A binder for the peptidoglycan binding-like domain-containing protein from Acidobacteriota faced a mixed chemical problem. The site placed aromatic and aliphatic side chains among arginines and glutamates, so covering its nonpolar surface risked burying charges without partners. The structures and binding effects described here were calculated, and only experiments could confirm them.

Target sequence: MARLQEFNGFTQVNLHASVGENGVNAKNDVIAVQALMRYGLNWRRSWADVQLPEPNGVMGPKTAALIRRFQQELRKSAGRGVIVDGRIDPAKGIRPSGRRAMWTILMLNTAAVETFLLSGSQGTSYIAEISKQYPAFKAAISSNGLGTLDLELEGSAPGVGTLGLSLE

Starting minibinder, 81 residues: MEEFIRRLEKKLKGGMPPVLMQLFYFFKFPYETAKDGEISKETALKFYKEKRERLEKVKNPEIKKLLREMLDVFEKELKKL

Predicted complex (target, then binder):
């Protein structure tokens, strides 16, 4: 399940597990990535040549290629510290160890922030706006309609890591 | 740059959208990359020019003013390098 997390006092979308080339590609994580990309990028002139996939949770080579393209575009302005591997990993902190670039998922959140500010929305957050436009995204980030599961914390990487897993 | 962060924090407490701080940290990245020599100052300035042009289309005048100030901070710091 994708999740909300706080970063410097504001809420962002993070992943439970990796999405993209050689990623885990859990359905809800893929939905979150697809929705962030469609909301944040689809209106941009530099992305007018493609149709970004609907957030359906199905990882295919088209979504992987578009992730790589996003990373390549970021690298042009932000240098070789940007990882270009066609994969979006869950963020742990601001930057991957040994890298000067932020995690790709945080950069996707930033693209969505720009879209939100430009839209003139009177809503309180881009996450609320994306949830309104993409019901699948709303479902993918929520604790989700199961009563007992509403207490799923998210937690940091819990589905993958915190617990069931030997934490490093 | 710390003076701007403090002013932005005050504006957020006054009701401005928290995403402005999130955007500040994103815009800090090209400056740091140029400071480290990973990209040229000219490349980083081009990044800020493109963002300035895009964000001038933001309709809320208080938000637009803060975005201009944010970009001015990074361009000023770049010129010191």
């Amino acid at each position: 399940m994708a999740r909300l997390q706080e970063f410097n006092g504001f809420t962002q979308v993070n992943l439970h597990a990796s999405v993209g080339e050689n990623g885990v590609n859990a359905k809800n994580d893929v939905i979150a990535v697809q929705a962030l990309m469609r909301y944040g990028l689809n209106w941009r002139r530099s992305w007018a040549d493609v149709q970004l996939p609907e957030p359906n949770g199905v990882m295919g080579p088209k979504t992987a290629a578009l992730i790589r393209r996003f990373q390549q575009e970021l690298r042009k302005s932000a240098g070789r510290g940007v990882i270009v591997d066609g994969r979006i990993d869950p963020a742990k902190g601001i930057r991957p160890s040994g890298r000067r670039a932020m995690w790709t998922i945080l950069m996707l959140n930033t693209a969505a922030v720009e879209t939100f500010l430009l839209s003139g929305s009177q809503g309180t957050s881009y996450i609320a706006e994306i949830s309104k436009q993409y019901p699948a995204f709303k479902a993918a980030i929520s604790s989700n309609g199961l009563g007992t599961l509403d207490l799923e914390l998210e937690g940091s990487a819990p589905g993958v890591g915190t617990l069931g897993l030997s934490l490093e | 740059m710390e003076e701007f962060i403090r002013r932005l924090e005050k504006k957020l407490k006054g009701g401005m959208p928290p995403v402005l701080m999130q955007l500040f940290y994103f815009f800090k990245f090209p400056y740091e990359t140029a400071k480290d020599g990973e990209i040229s100052k000219e490349t980083a300035l081009k990044f800020y020019k493109e963002k300035r042009e895009r964000l001038e289309k933001v309709k809320n005048p208080e938000i637009k003013k803060l975005l201009r100030e944010m970009l001015d901070v990074f361009e000023k710091e770049l010129k010191k390098l």

A script chose each candidate's mutations and applied them to the parent, the best design up to that point.

## Candidate 1

L23I/F29L/E38S/I39R was predicted to weaken binding greatly and was discarded. In the parent, Phe29 lay against target Ala78, Arg100 and Ala101, and binder Glu38 paired with that arginine. The mutant could not be placed reliably, so the cause remained unclear.

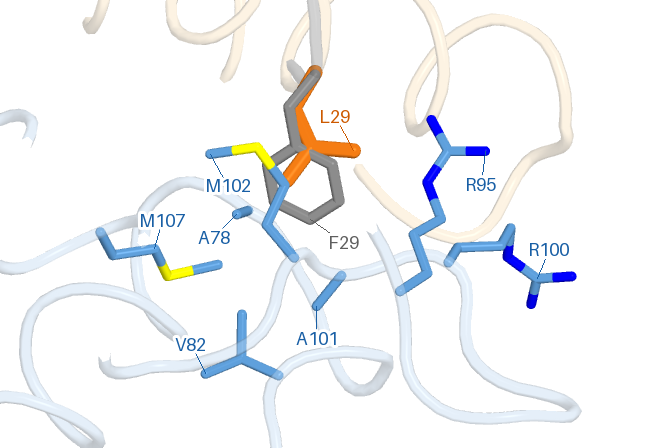
F29L, overlaid on the parent's pose near target Ala78, Arg100 and Ala101, with the old side chain gray, the new orange and target residues blue. These views use one predicted model apiece and draw its polar contacts as dashes; a bond that most other predictions lack is treated as absent in the text.

## Candidate 2

K28V/R54M was predicted to strengthen binding and became the parent. Binder Arg54 had formed a salt bridge with target Glu114 but sat near target Arg44. Methionine packed against target Trp43, Glu114 and Leu118, plausibly preserving nonpolar contact without the repulsion. Binder position 28 made no lasting contact, although its contribution was not isolated.

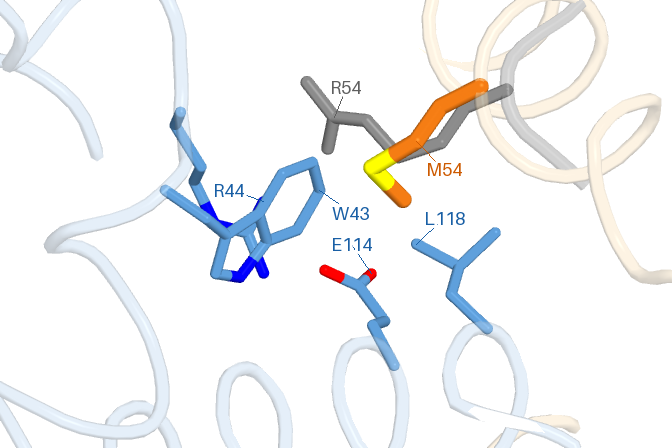
R54M beside target Trp43, Arg44, Glu114 and Leu118.

## Candidate 3

M1E/M21L/T33Q/K59P was predicted to be helpful and was carried forward. Unlike the lysine, binder Pro59 rested on target Leu118 and Gly120. Binder Leu21 retained contact with target Phe10, while Gln33 only grazed the target. The pose shifted, bringing binder Leu8 and Leu12 onto target Leu165, and no single mutation could be credited.

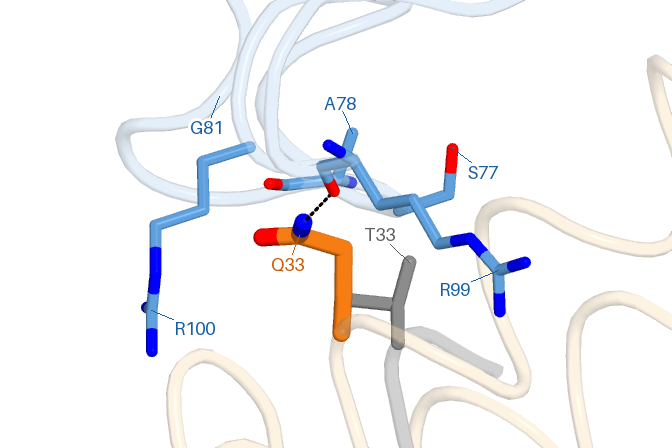
T33Q near target Ala78, Gly81 and Arg100.

## Candidate 4

Weaker binding was predicted for Y25R/P59K/E69F/K76F, so the parent stayed. Binder Tyr25 had hydrogen-bonded to target Asn8 and covered target Phe10, Ile94 and Arg95; arginine merely touched the asparagine. Binder Lys59 also gave up the proline's contacts. Either loss could have mattered.

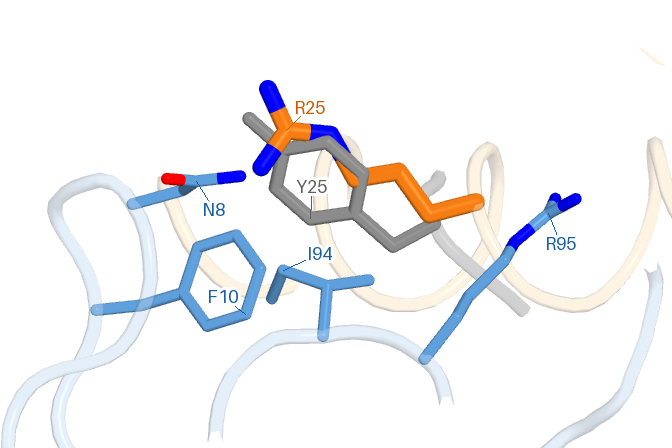
Y25R among target Asn8, Phe10, Ile94 and Arg95.

## Candidate 5

P18K/F47I was predicted to be very harmful and was dropped. Binder Pro18 had sat against target Phe10, which lysine scarcely reached, whereas binder Ile47 still met target Ser77. Losing a rigid ring near the start of the second helix may have encouraged the accompanying shift in pose.

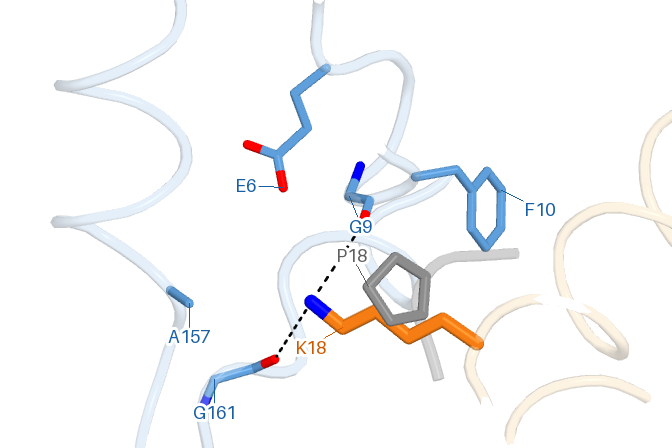
P18K near target Gly9 and Phe10.

## Candidate 6

E2R/M54I was predicted to weaken binding and was rejected. Binder position 2 had little contact to lose, but Ile54 no longer packed against target Glu114 and Leu118. The shorter, branched side chain probably lacked methionine's reach.

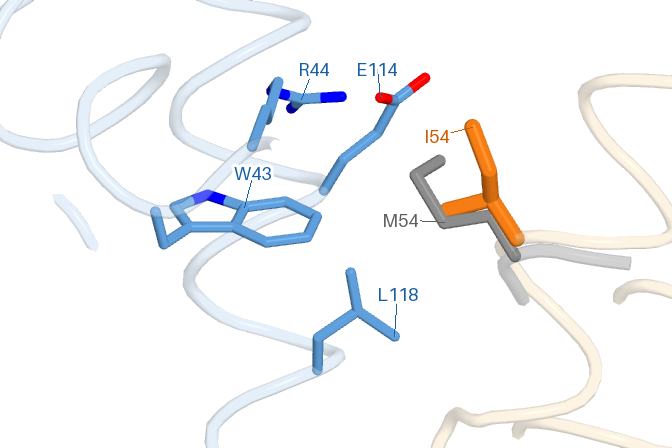
M54I beside target Trp43, Glu114 and Leu118.

## Candidate 7

A large predicted loss of binding ruled out I39K/P59M. Binder position 39 traded packing on target Ala78 for a hydrogen bond to the backbone of target Ser77, and binder Met59 missed target Leu118. Together with candidate 1, this suggested that positive charge suited position 39 poorly.

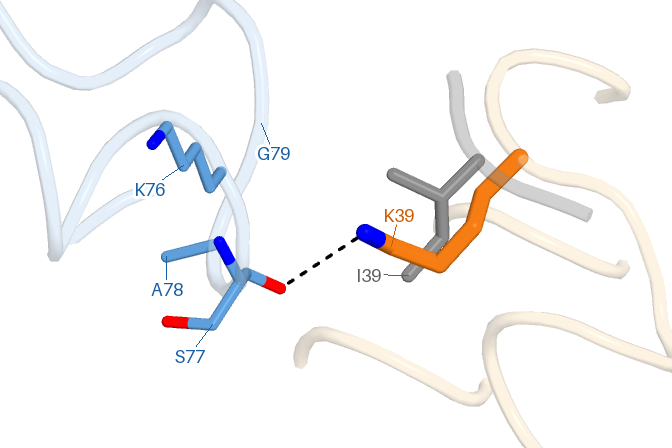
I39K near target Ser77, Ala78 and Gly79.

## Candidate 8

P17Y/V28W/M54Y/K57F was predicted to be harmful and was set aside. Binder Tyr54 leaned on target Trp43 instead of Glu114 and Leu118, and the other new rings found no firm contact. Extra bulk apparently could not replace methionine's fit.

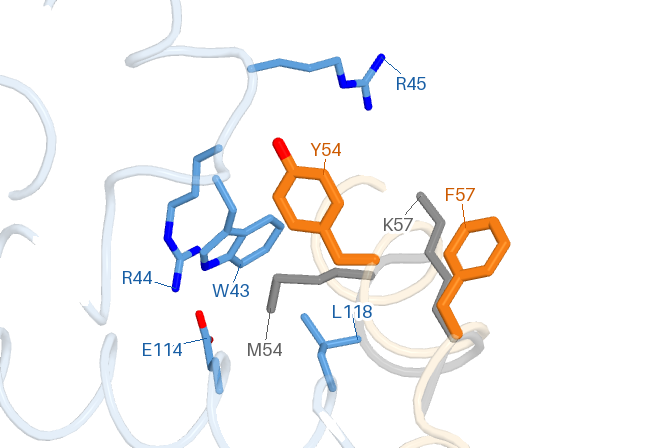
M54Y/K57F near target Trp43, Glu114 and Leu118.

## Candidate 9

With Q22L/Y25M/V28Q/M54S, binding was predicted to weaken sharply, and the parent remained. Binder Leu22 could not reproduce glutamine's hydrogen bonds to target Gln12 and Tyr126. Of the tyrosine's partners, binder Met25 kept only target Ile94, while binder Ser54 just brushed target Leu118. These simultaneous losses could not be separated.

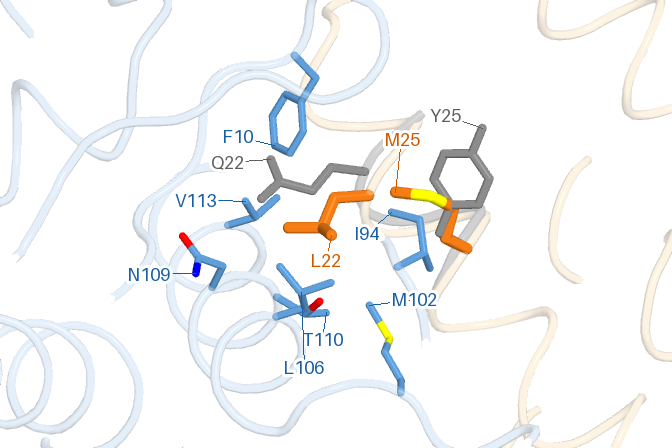
Q22L/Y25M near target Phe10, Ile94 and Asn109.

## Candidate 10

E2R/M16A was predicted to be harmless but offered no gain and was not kept. Both binder positions had only skimmed the target. The tolerance of E2R here pointed to M54I as the likelier problem in candidate 6.

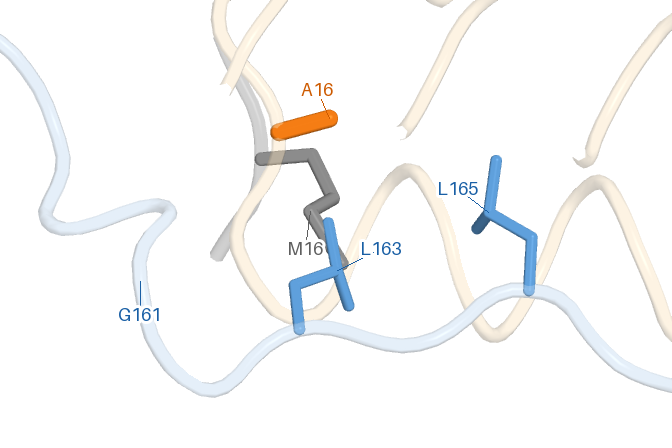
M16A near target Leu163 and Leu165.

## Candidate 11

Y25K/E32D was predicted to weaken binding and went no further. Binder Asp32 preserved the salt bridge to target Arg95, but binder Lys25 lost the tyrosine's hydrogen bond and packing. The missing ring and hydroxyl were therefore the more plausible cause.

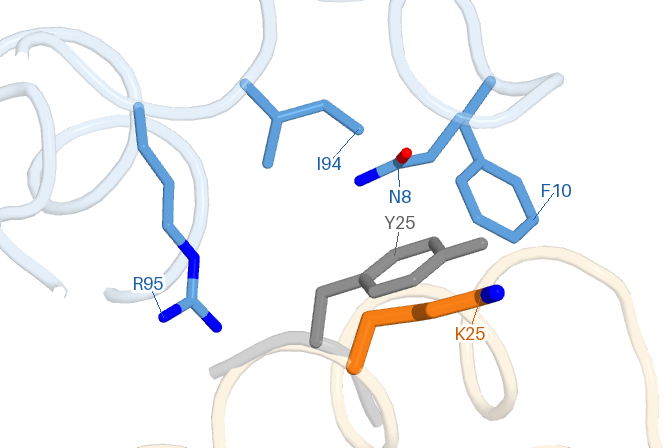
Y25K among target Asn8, Phe10, Ile94 and Arg95.

## Candidate 12

Q22H/L23Y, predicted to be harmful, was not retained. Binder His22 hydrogen-bonded to target Glu152 in place of Gln12 and Tyr126, and binder Tyr23 spread from target Val113 onto Glu114 and Leu117. However, the pose moved and binder Val19 and Val58 lost contacts, perhaps outweighing the local gains.

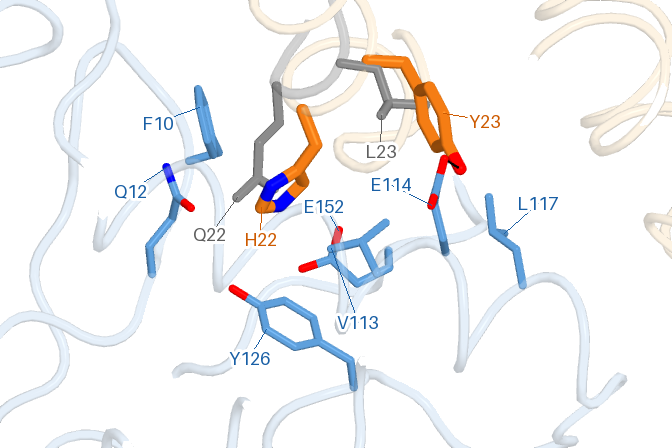
Q22H/L23Y near target Val113, Glu114, Leu117 and Glu152.

## Candidate 13

E38L/K76R left predicted binding about the same, and the parent stood. Neither new side chain engaged the target steadily. Binder Leu8 and Leu12 left target Leu165 without evident cost, so similar losses probably did not explain the earlier setbacks.

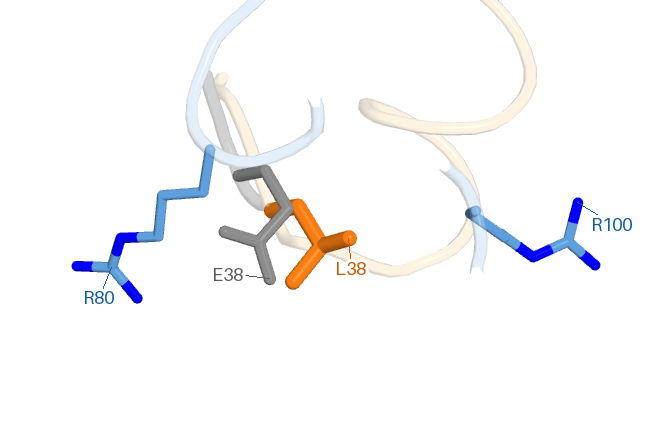
E38L near target Arg80 and Arg100.

## Candidate 14

F29Y/P59S was predicted to be neutral and was not adopted. Binder Tyr29 still lay against target Ala78 and Met102, suggesting that either aromatic ring could serve. Binder Ser59 surrendered the proline's packing, which thus appeared dispensable here.

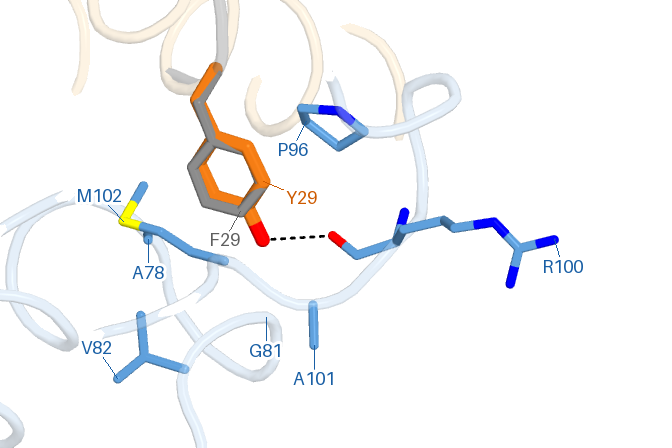
F29Y beside target Ala78, Pro96 and Met102.

## Candidate 15

R7F/F29D/P30T/K51D was predicted to be severely harmful and was discarded. Of the phenylalanine's broad contacts, binder Asp29 kept only target Met102. Binder Asp51 lost the lysine's salt bridge to target Glu114. Both losses were chemically reasonable explanations, though neither was tested alone.

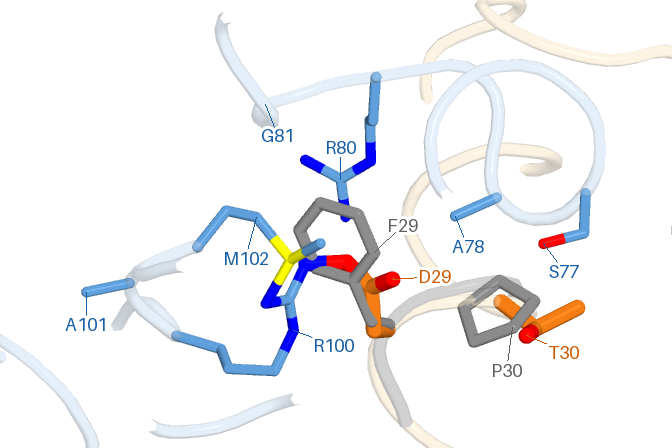
F29D/P30T near target Ala78, Arg100 and Met102.

## Candidate 16

Binding was predicted to weaken with L21F/F29Y/E32D/E38T, leaving the parent in place. Binder Tyr29 gained hydrogen bonds to the backbone of target Ala101 and Met102, but in the shifted pose binder Asp32 lost target Arg95. Because aspartate had maintained that bridge in candidate 11, its shorter length was at most a partial explanation.

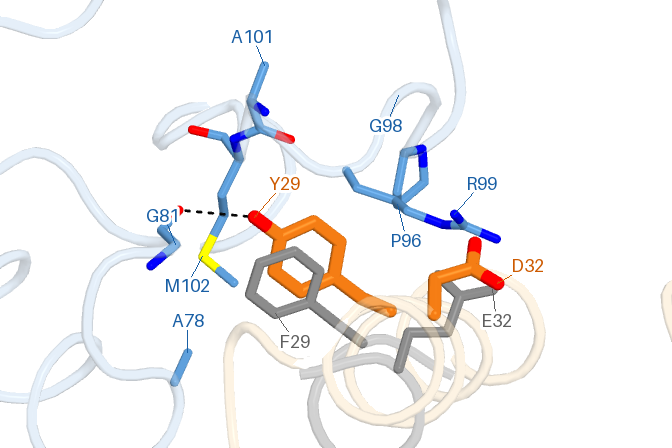
F29Y/E32D near target Ala101 and Met102.

## Candidate 17

Q22P/I39L was predicted to strengthen binding and became the parent. Binder Pro22 gave up glutamine's hydrogen bonds and nestled against target Phe10 and Thr110. Binder Leu39 kept target Ala78 and added Gly79, while binder Phe26 reached target Leu74. Interfacial hydrogen bonds must compete with water, so better nonpolar fit may have repaid their loss, although the two mutations were not separated.

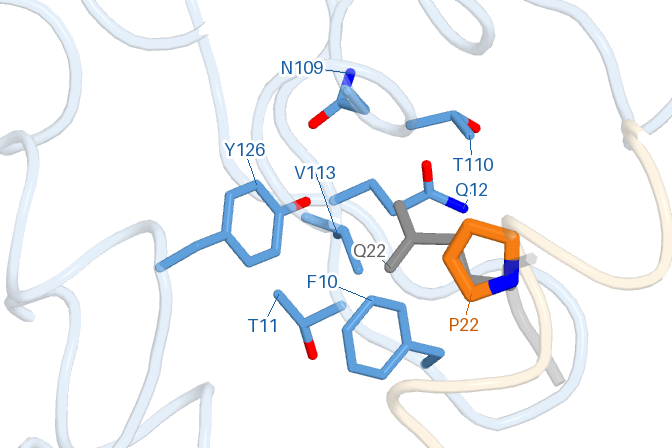
Q22P among target Phe10, Gln12, Thr110 and Tyr126.

## Candidate 18

K35R/E62K was predicted to make little difference and was not carried forward. Neither binder position held a steady contact before or after, consistent with tolerance of even a charge reversal.

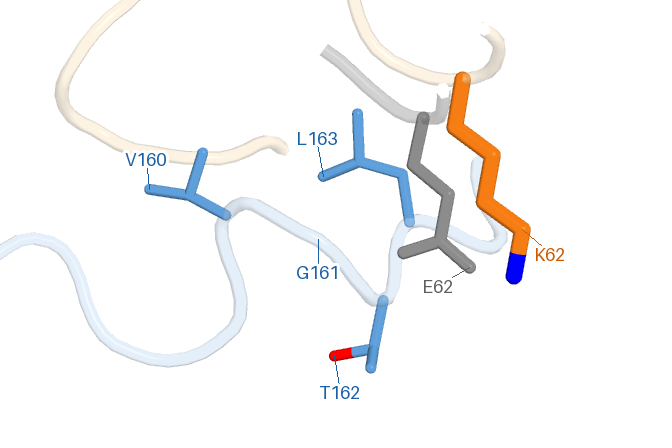
E62K with target Val160, Thr162 and Leu163.

## The resulting design

Candidate 17 was the best overall, with far stronger predicted binding than the start. It carried M1E/M21L/Q22P/K28V/T33Q/I39L/R54M/K59P.

Final sequence: EEEFIRRLEKKLKGGMPPVLLPLFYFFVFPYEQAKDGELSKETALKFYKEKREMLEKVPNPEIKKLLREMLDVFEKELKKL

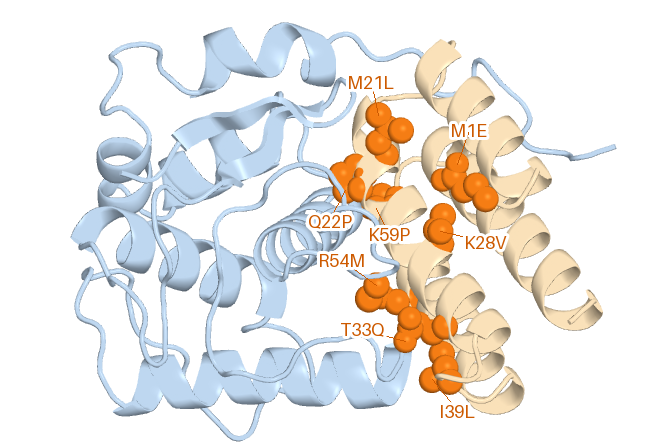
The final complex, with the target pale blue, the binder pale orange and mutated side chains as orange spheres.

The predictions favored an interface built on the binder's second helix. Compact Pro18, Val19 and Pro22 surrounded target Phe10, and binder Tyr25 offered a ring to target Ile94 and a hydrogen bond to target Asn8. Binder Phe26 covered target Met102 and Met107, while an aromatic ring at binder position 29 lay over target Ala78. Acidic binder residues Glu32 and Asp36 paired with target Arg95 and Arg100, respectively.

Beyond that helix, the models favored leucine at binder position 39, Lys51 opposite target Glu114, and a flexible, uncharged Met54 against target Trp43 and Leu118. They disfavored candidates that removed the binder's rings at 18, 25 or 29, put positive charge at 39, or placed small, branched or aromatic side chains at 54. Because mutations always came in groups, each of these preferences remained an inference.